Student: A histidine sits among leucines and glutamates on a helical face of our target, actin-related protein 2/3 complex subunit 5A from flowering plants. What suits such a surface?

The target sequence: MAEFVEADNAEAIIARIETKSRKIESLLKQYKHVEALKTALEGSPPKTRDERCKSANWIVVHRALMAIKDIDGMLNALDVEYYDILMKYLYRGLSTGDRPTCDQCLKIHEKLTERAGLGCILRCLTDTINTV

The starting minibinder: MTREEKIEEAKELARRVKKSPKISKVARSVGRLLLALMEEEDLSDEQLEIVYDFVKAYAERLEQ

Predicted structure:
Amino acid sequence: MAEFVEADNAEAIIARIETKSRKIESLLKQYKHVEALKTALEGSPPKTRDERCKSANWIVVHRALMAIKDIDGMLNALDVEYYDILMKYLYRGLSTGDRPTCDQCLKIHEKLTERAGLGCILRCLTDTINTV
Amino acid sequence: MTREEKIEEAKELARRVKKSPKISKVARSVGRLLLALMEEEDLSDEQLEIVYDFVKAYAERLEQ
């Protein structure tokens, strides 16, 4: 039987998310909105199936997403390797049904799609492994 | 709502979005893609939920 490799436990993952959250709050207080979002997306999604960890990370990403006012500037500064990760969180935001969250996610979704192409959407729909 | 009912509602919402004069070319292209996927692909429940959430949110935004 193949050896089951233990993933990081949920406590360790939560601790890393809390550390990231504190850094993001500091950046937001300094009005460094793009840096806050980049920090939120680093290490995302957490490599776990534990919904507490996924929800904790979503809270951190959501805070940073809602602070973005200059979407083009944010996408210019964001490494392209994060485009698929960002798109996944946009769909998570749309699943909340929260009007302000959905409005922001739709604005970002349009500009991200314009920049990244429809393929980004298709990759998000088909990726069953790196779920947010 | 049943899977079939969700698909039909999502298609109707996508058509409404696609016809709107308020949307950009990019948003119209997304609407066309999502409508085609719903009509021609056997989407998983997870994929359908993503598509449904998007078209519903977009239709609601257009009504503001």

Tutor: The structures and binding effects we discuss may be plausible, but all are computed, not measured. Residues numbered up to 64 here are the binder's, and higher ones the target's. Each mutant is compared with the parent, the best design so far.

Student: In binder helix 3, D53 rests against the target's L94 and S95. What does D53N do?

Tutor: It is predicted to be advantageous, and joins the parent. N53 keeps only the S95 contact, and F54 leaves Y91. Perhaps removing a charge while preserving shape suits this partly nonpolar spot.

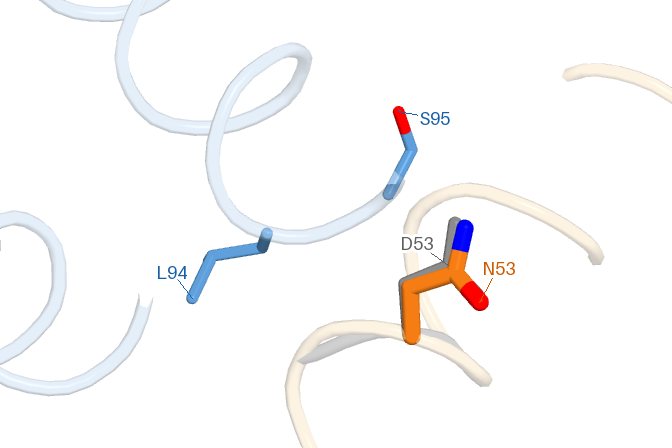
D53N beside target L94 and S95, with the old side chain gray, the new one orange and target residues blue. Throughout, dashed lines are the polar contacts of just the one model drawn; only those that persist from model to model count as bonds in the text.

Student: And S24K/Q47T/F54Y/A57V? S24 hydrogen-bonds to E110 and Q47 to the L125 backbone; F54 touches L94, L106 and H109, and A57 touches C102.

Tutor: The predicted effect is negative. K24 forms a salt bridge with E110 and V57 reaches R99, D103 and L106, but T47 loses the backbone bond and Y54 loses L94. L33 and L37 also leave L122, so the losses may outweigh the gains.

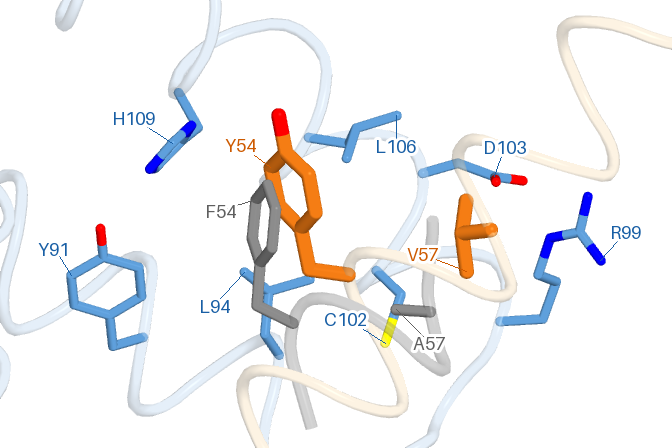
F54Y and A57V with target L94, R99, D103, L106 and H109.

Student: What about I50L/V51A/Y58R/R61H? I50 lies against Y91 and L125, which V51 grazes. Y58 and R61 both touch L106, with Y58 hydrogen-bonding to E110 and R61 pairing with D103.

Tutor: This mutant is computed to be unfavorable. L50 keeps its partners, A51 loses contact, R58 forms a salt bridge with E110, and H61 holds D103 by a hydrogen bond instead. No single replacement can be blamed.

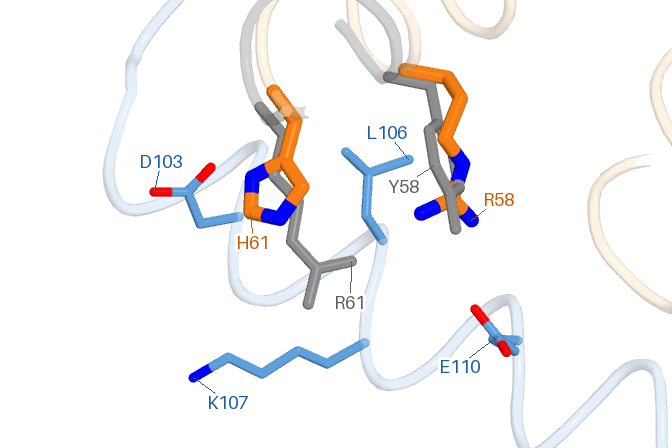
R61H and Y58R near target D103, L106 and E110.

Student: V26, in helix 2, meets E110, T113 and E114. How does V26T fare?

Tutor: It is predicted to be tolerated, without displacing the parent. Threonine keeps those contacts, probably because it shares valine's shape and the surroundings are polar.

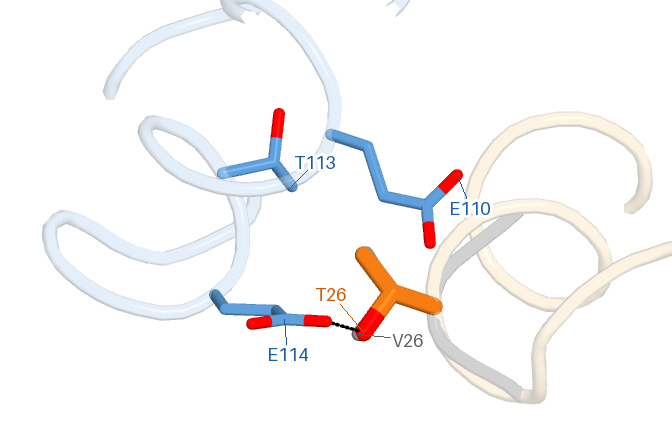
V26T against target E110, T113 and E114.

Student: Take L33K/F54H/A57Y/Y58E. L33 touches L118 and L122, while the other three cover L94, C102, L106, H109 and E110.

Tutor: It is predicted to be severely damaging. H54 hydrogen-bonds to Y91 but leaves L94 and L106, Y57 adds L106, and E58 loses the E110 bond. K33 stays against both leucines. Putting polar groups on nonpolar surface is a likely cost.

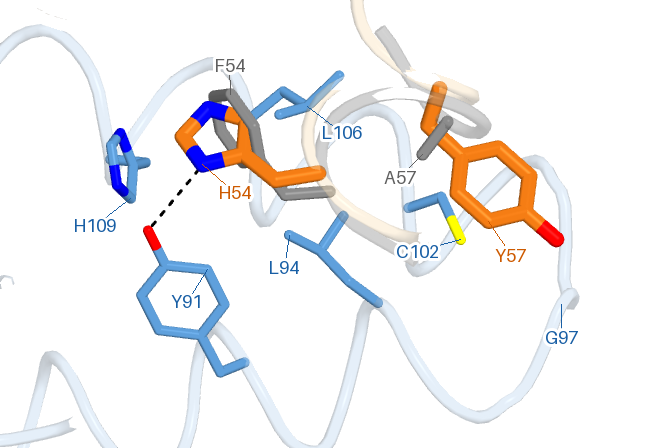
F54H and A57Y among target Y91, L94, C102, L106 and H109.

Student: And S24N/V26I/A27L/R61E? The first three sit around E110, which A27 only brushes, and R61 pairs with D103.

Tutor: The predicted effect is strongly negative. N24 retains the hydrogen bond and L27 reaches E110, but I26 keeps only T113. E61 puts a negative charge beside D103, plausibly turning attraction into repulsion.

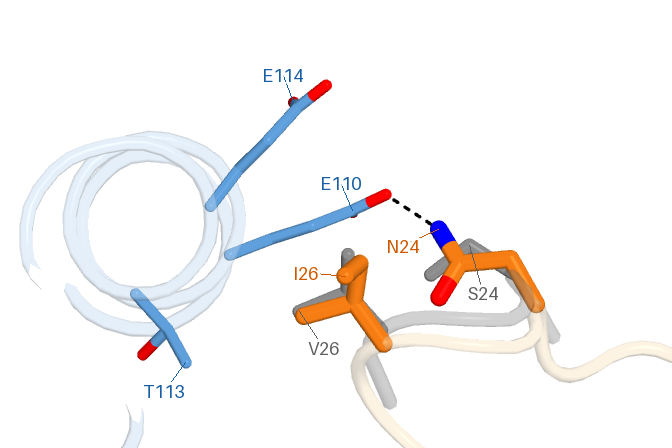
V26I and S24N by target E110, T113 and E114.

Student: A57G removes the methyl group that touches C102. What follows?

Tutor: That is computed to be highly unfavorable. G57 merely grazes L106. Glycine probably costs both packing and helix stability, since its backbone is so flexible.

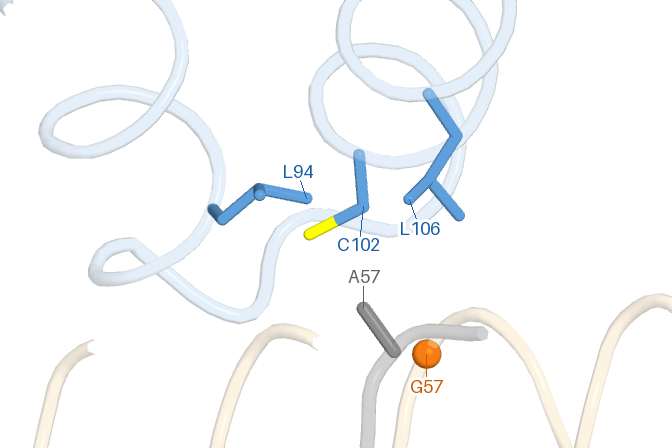
A57G near target L94, C102 and L106.

Student: What of L37W/A57S/R61H/Q64E? The old residues contact L122, C102, D103 with L106, and R99, respectively.

Tutor: The set is predicted to be very damaging. W37 moves to L125, S57 hydrogen-bonds to the L94 backbone, H61 to D103, and E64 forms a salt bridge with R99. These polar links apparently cannot make up for the lost packing and the D103 salt bridge.

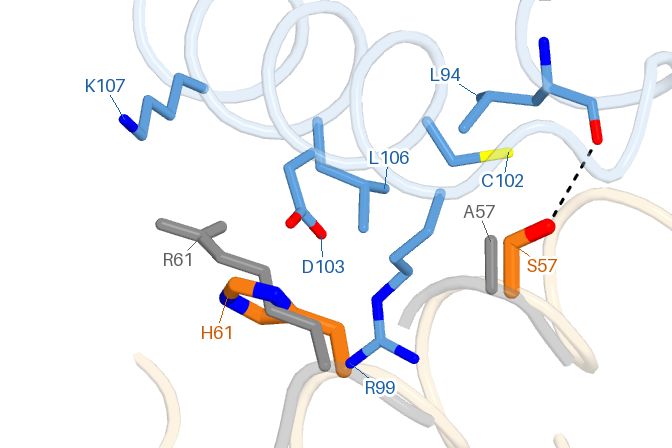
R61H and A57S with target L94, C102, D103 and L106.

Student: S29 lightly brushes L118. What happens with S29D?

Tutor: The predicted effect is neutral, and the parent stays. D29 is equally peripheral, so its charge can presumably remain in water.

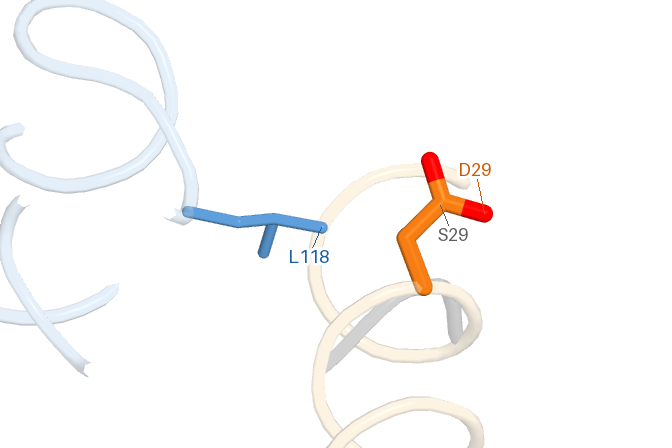
S29D beside target L118.

Student: N53 rests on S95. How about N53T?

Tutor: It is computed to be strongly unfavorable. T53 adds Y91 and L94, although A57 loses C102. The contacts hardly explain so large a drop; threonine's branching next to the backbone, absent in aspartate and asparagine, may disturb the helix's fit.

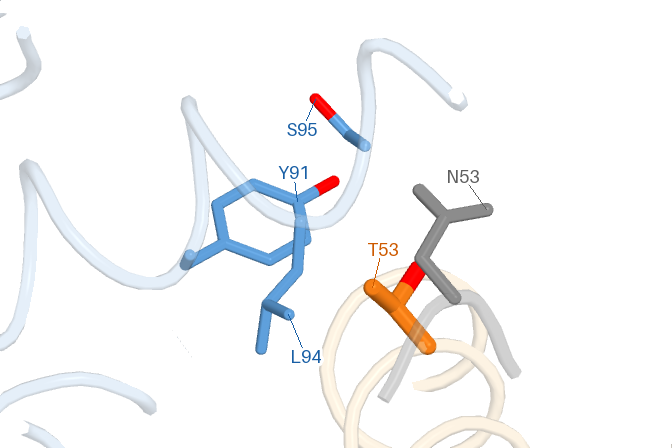
N53T with target Y91, L94 and S95.

Student: And I50Y, where isoleucine lies against Y91 and L125?

Tutor: This replacement is predicted to be damaging. Y50 keeps Y91 but loses L125, suggesting that the ring fits poorly where an aliphatic chain spans both.

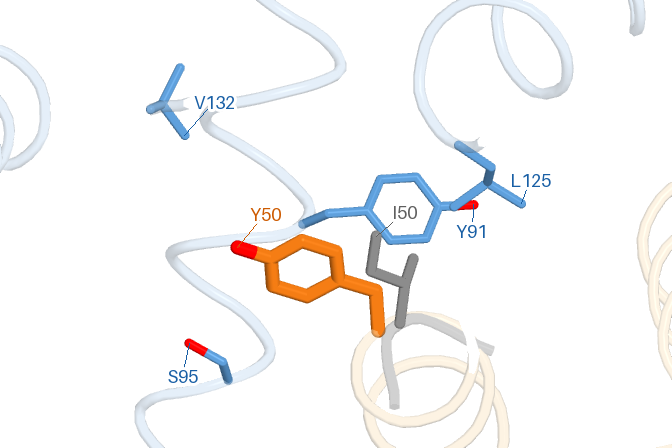
I50Y near target Y91 and L125.

Student: Consider L37A/V51K/Y58R/R61N. L37 touches L122, V51 skims L125, and Y58 and R61 engage L106, E110 and D103.

Tutor: The predicted effect is sharply negative. No reliable bound arrangement emerges, so the new contacts are unknown. Stripping nonpolar surface from both helices may contribute.

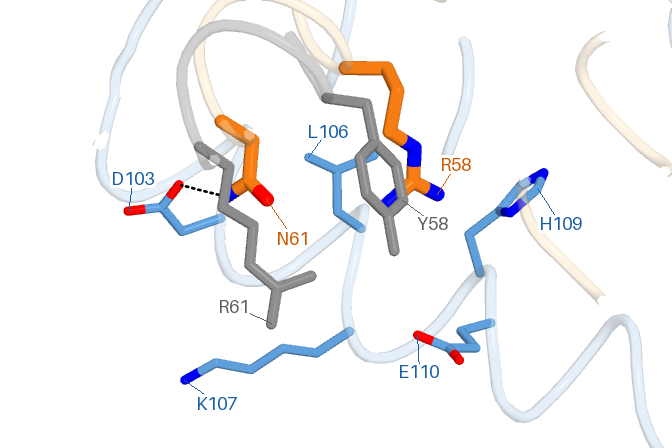
R61N and Y58R with target D103, L106 and E110.

Student: What about I7L/S29D/V30I/F54L? I7, in helix 1, has no stable target contact, and S29 brushes L118. V30 meets H109 and I121, while F54 meets L94, L106 and H109.

Tutor: This mutant is computed to be favorable and becomes the parent. I30 adds T113, and L54 trades L106 for Y91. Nearby, A57 shifts from C102 to L106, V51 settles on L125, Y58 hydrogen-bonds to H109, and N53 leaves S95. L7 and D29 gain no contacts, and S29D alone is neutral, so better packing around H109 is a reasonable inference, though neither V30I nor F54L is isolated.

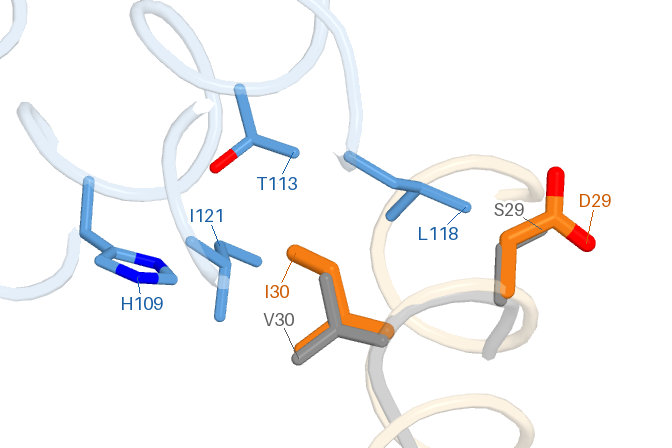
V30I and S29D with target H109, T113, L118 and I121.

Student: L33 now touches L118, I121 and L122. What does L33F do?

Tutor: It is predicted to be tolerated, but is not kept. Both F33 and L37 lose L122, and V26 loses T113. The larger ring on L118 and I121 may compensate.

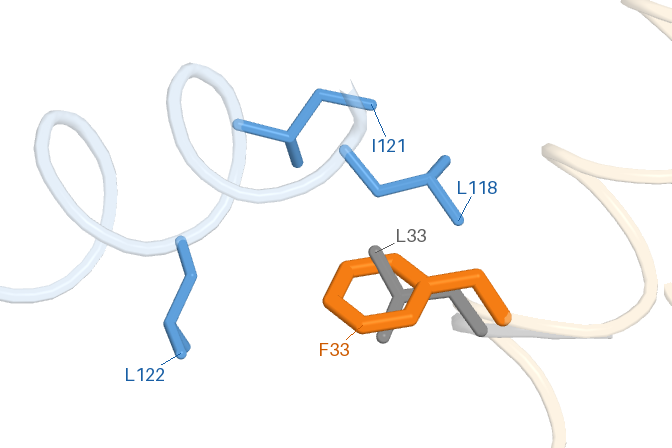
L33F against target L118, I121 and L122.

Student: In this parent, R61 lies on L106 and pairs with E110. And R61W?

Tutor: The computed result is about level, so arginine stays. W61 keeps L106 without the salt bridge, while V26 regains E110. Nonpolar packing may offset the lost charge pair.

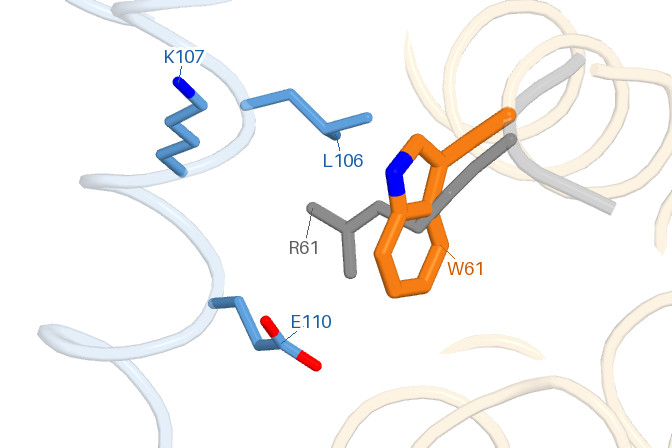
R61W near target L106, K107 and E110.

Student: A27 scarcely reaches E110. How does A27V compare?

Tutor: Its predicted effect is neutral, and it is not carried forward. V27 does rest against E110, but nonpolar contact with a charged residue probably earns little.

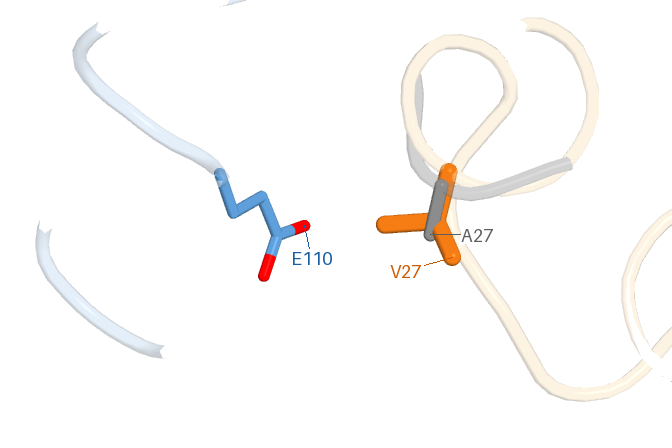
A27V beside target E110.

Student: What about V26T in this parent, where valine touches T113 and E114?

Tutor: Again it is predicted to be tolerated, with the parent unchanged. T26 adds E110, and this polar edge seems indifferent between a methyl and a hydroxyl.

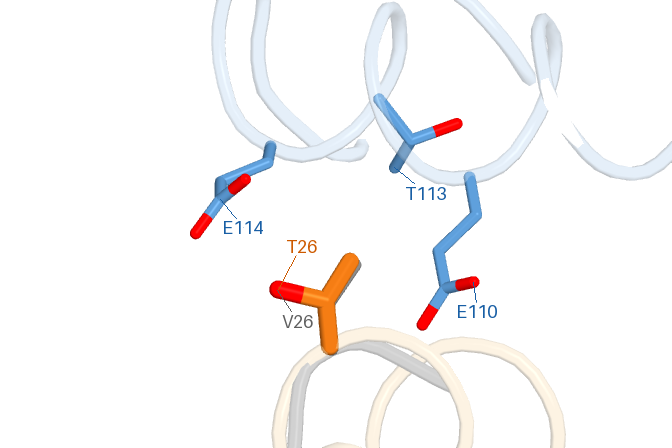
V26T with target E110, T113 and E114.

Student: And A27V/E40N/D42E/Y58L? A27 skims E110, E40 and D42 lack lasting target contacts, and Y58 touches L106 while hydrogen-bonding to H109 and the E110 backbone.

Tutor: Together they are computed to be neutral, and none is retained. V27 meets E110, and L58 keeps only L106. The tyrosine's hydrogen bonds therefore look dispensable in this combination, perhaps because L106 stays covered.

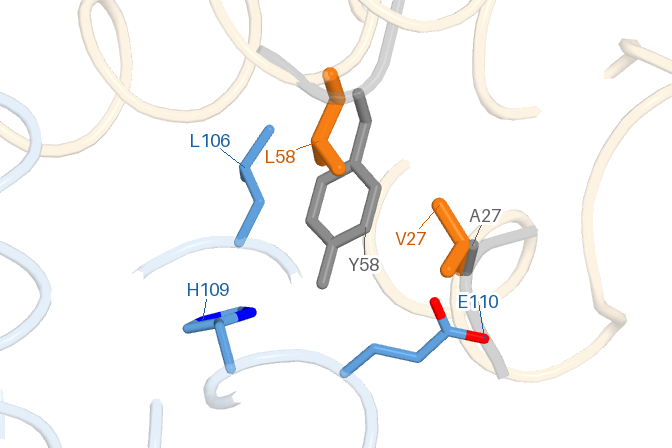
Y58L and A27V by target L106, H109 and E110.

Student: How does V26A/L37I/Q47S/L54E fare? V26 touches T113 and E114, L37 touches L122, Q47 bonds to the L125 backbone, and L54 sits among Y91, L94 and H109.

Tutor: It is predicted to be severely damaging, and the binder cannot be placed with confidence. Burying a charge at position 54 is a plausible cause, though the other replacements may share the blame.

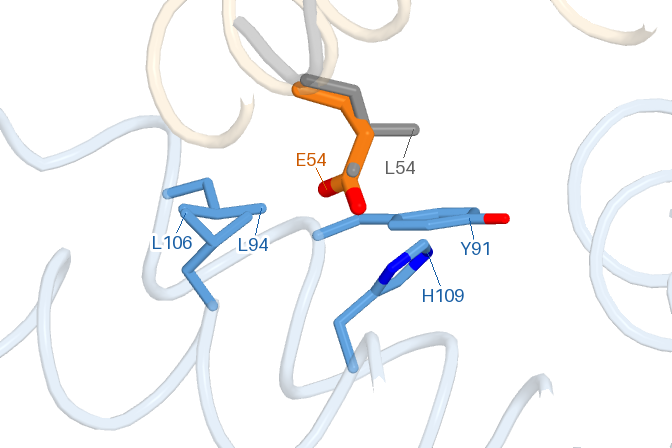
L54E, overlaid on the parent's pose, with target Y91, L94, L106 and H109.

Student: Which design is best overall?

Tutor: The one carrying I7L/S29D/V30I/D53N/F54L. It is computed to be favorable relative to the start, with a confidently modelled interface.

Its sequence: MTREEKLEEAKELARRVKKSPKISKVARDIGRLLLALMEEEDLSDEQLEIVYNLVKAYAERLEQ

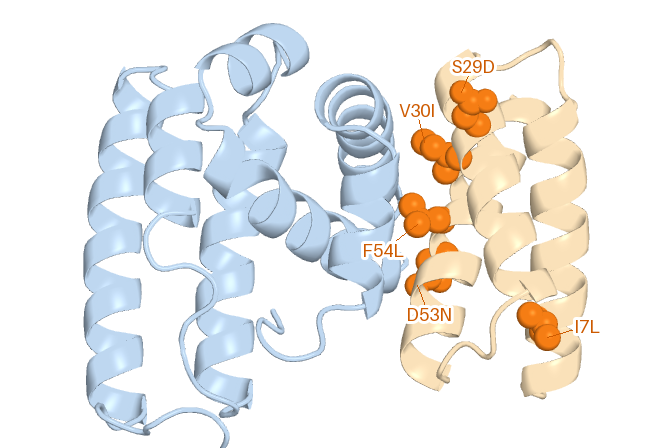
The final complex, with the target pale blue, the binder pale orange and side chains that differ from the start as orange spheres.

Student: So what does this target want from a binder?

Tutor: The predictions favor a largely aliphatic face on helices 2 and 3. I30, L33 and L37 cover the target's H109, L118, I121 and L122, while I50 and L54 cover Y91, L94 and L125. Beside them, asparagine is preferred at 53 and alanine at 57, with side chains at 58 and 61 that can cover L106. S24 and Q47 supply hydrogen bonds at the edges, and positions 26, 27 and 29 allow some variety.

They disfavor glycine at 57, threonine at 53 and tyrosine at 50. Less certainly, since the evidence comes from combined replacements, they argue against polar or charged residues at 33 and 54, and against acidic ones facing the target's D103 and E110.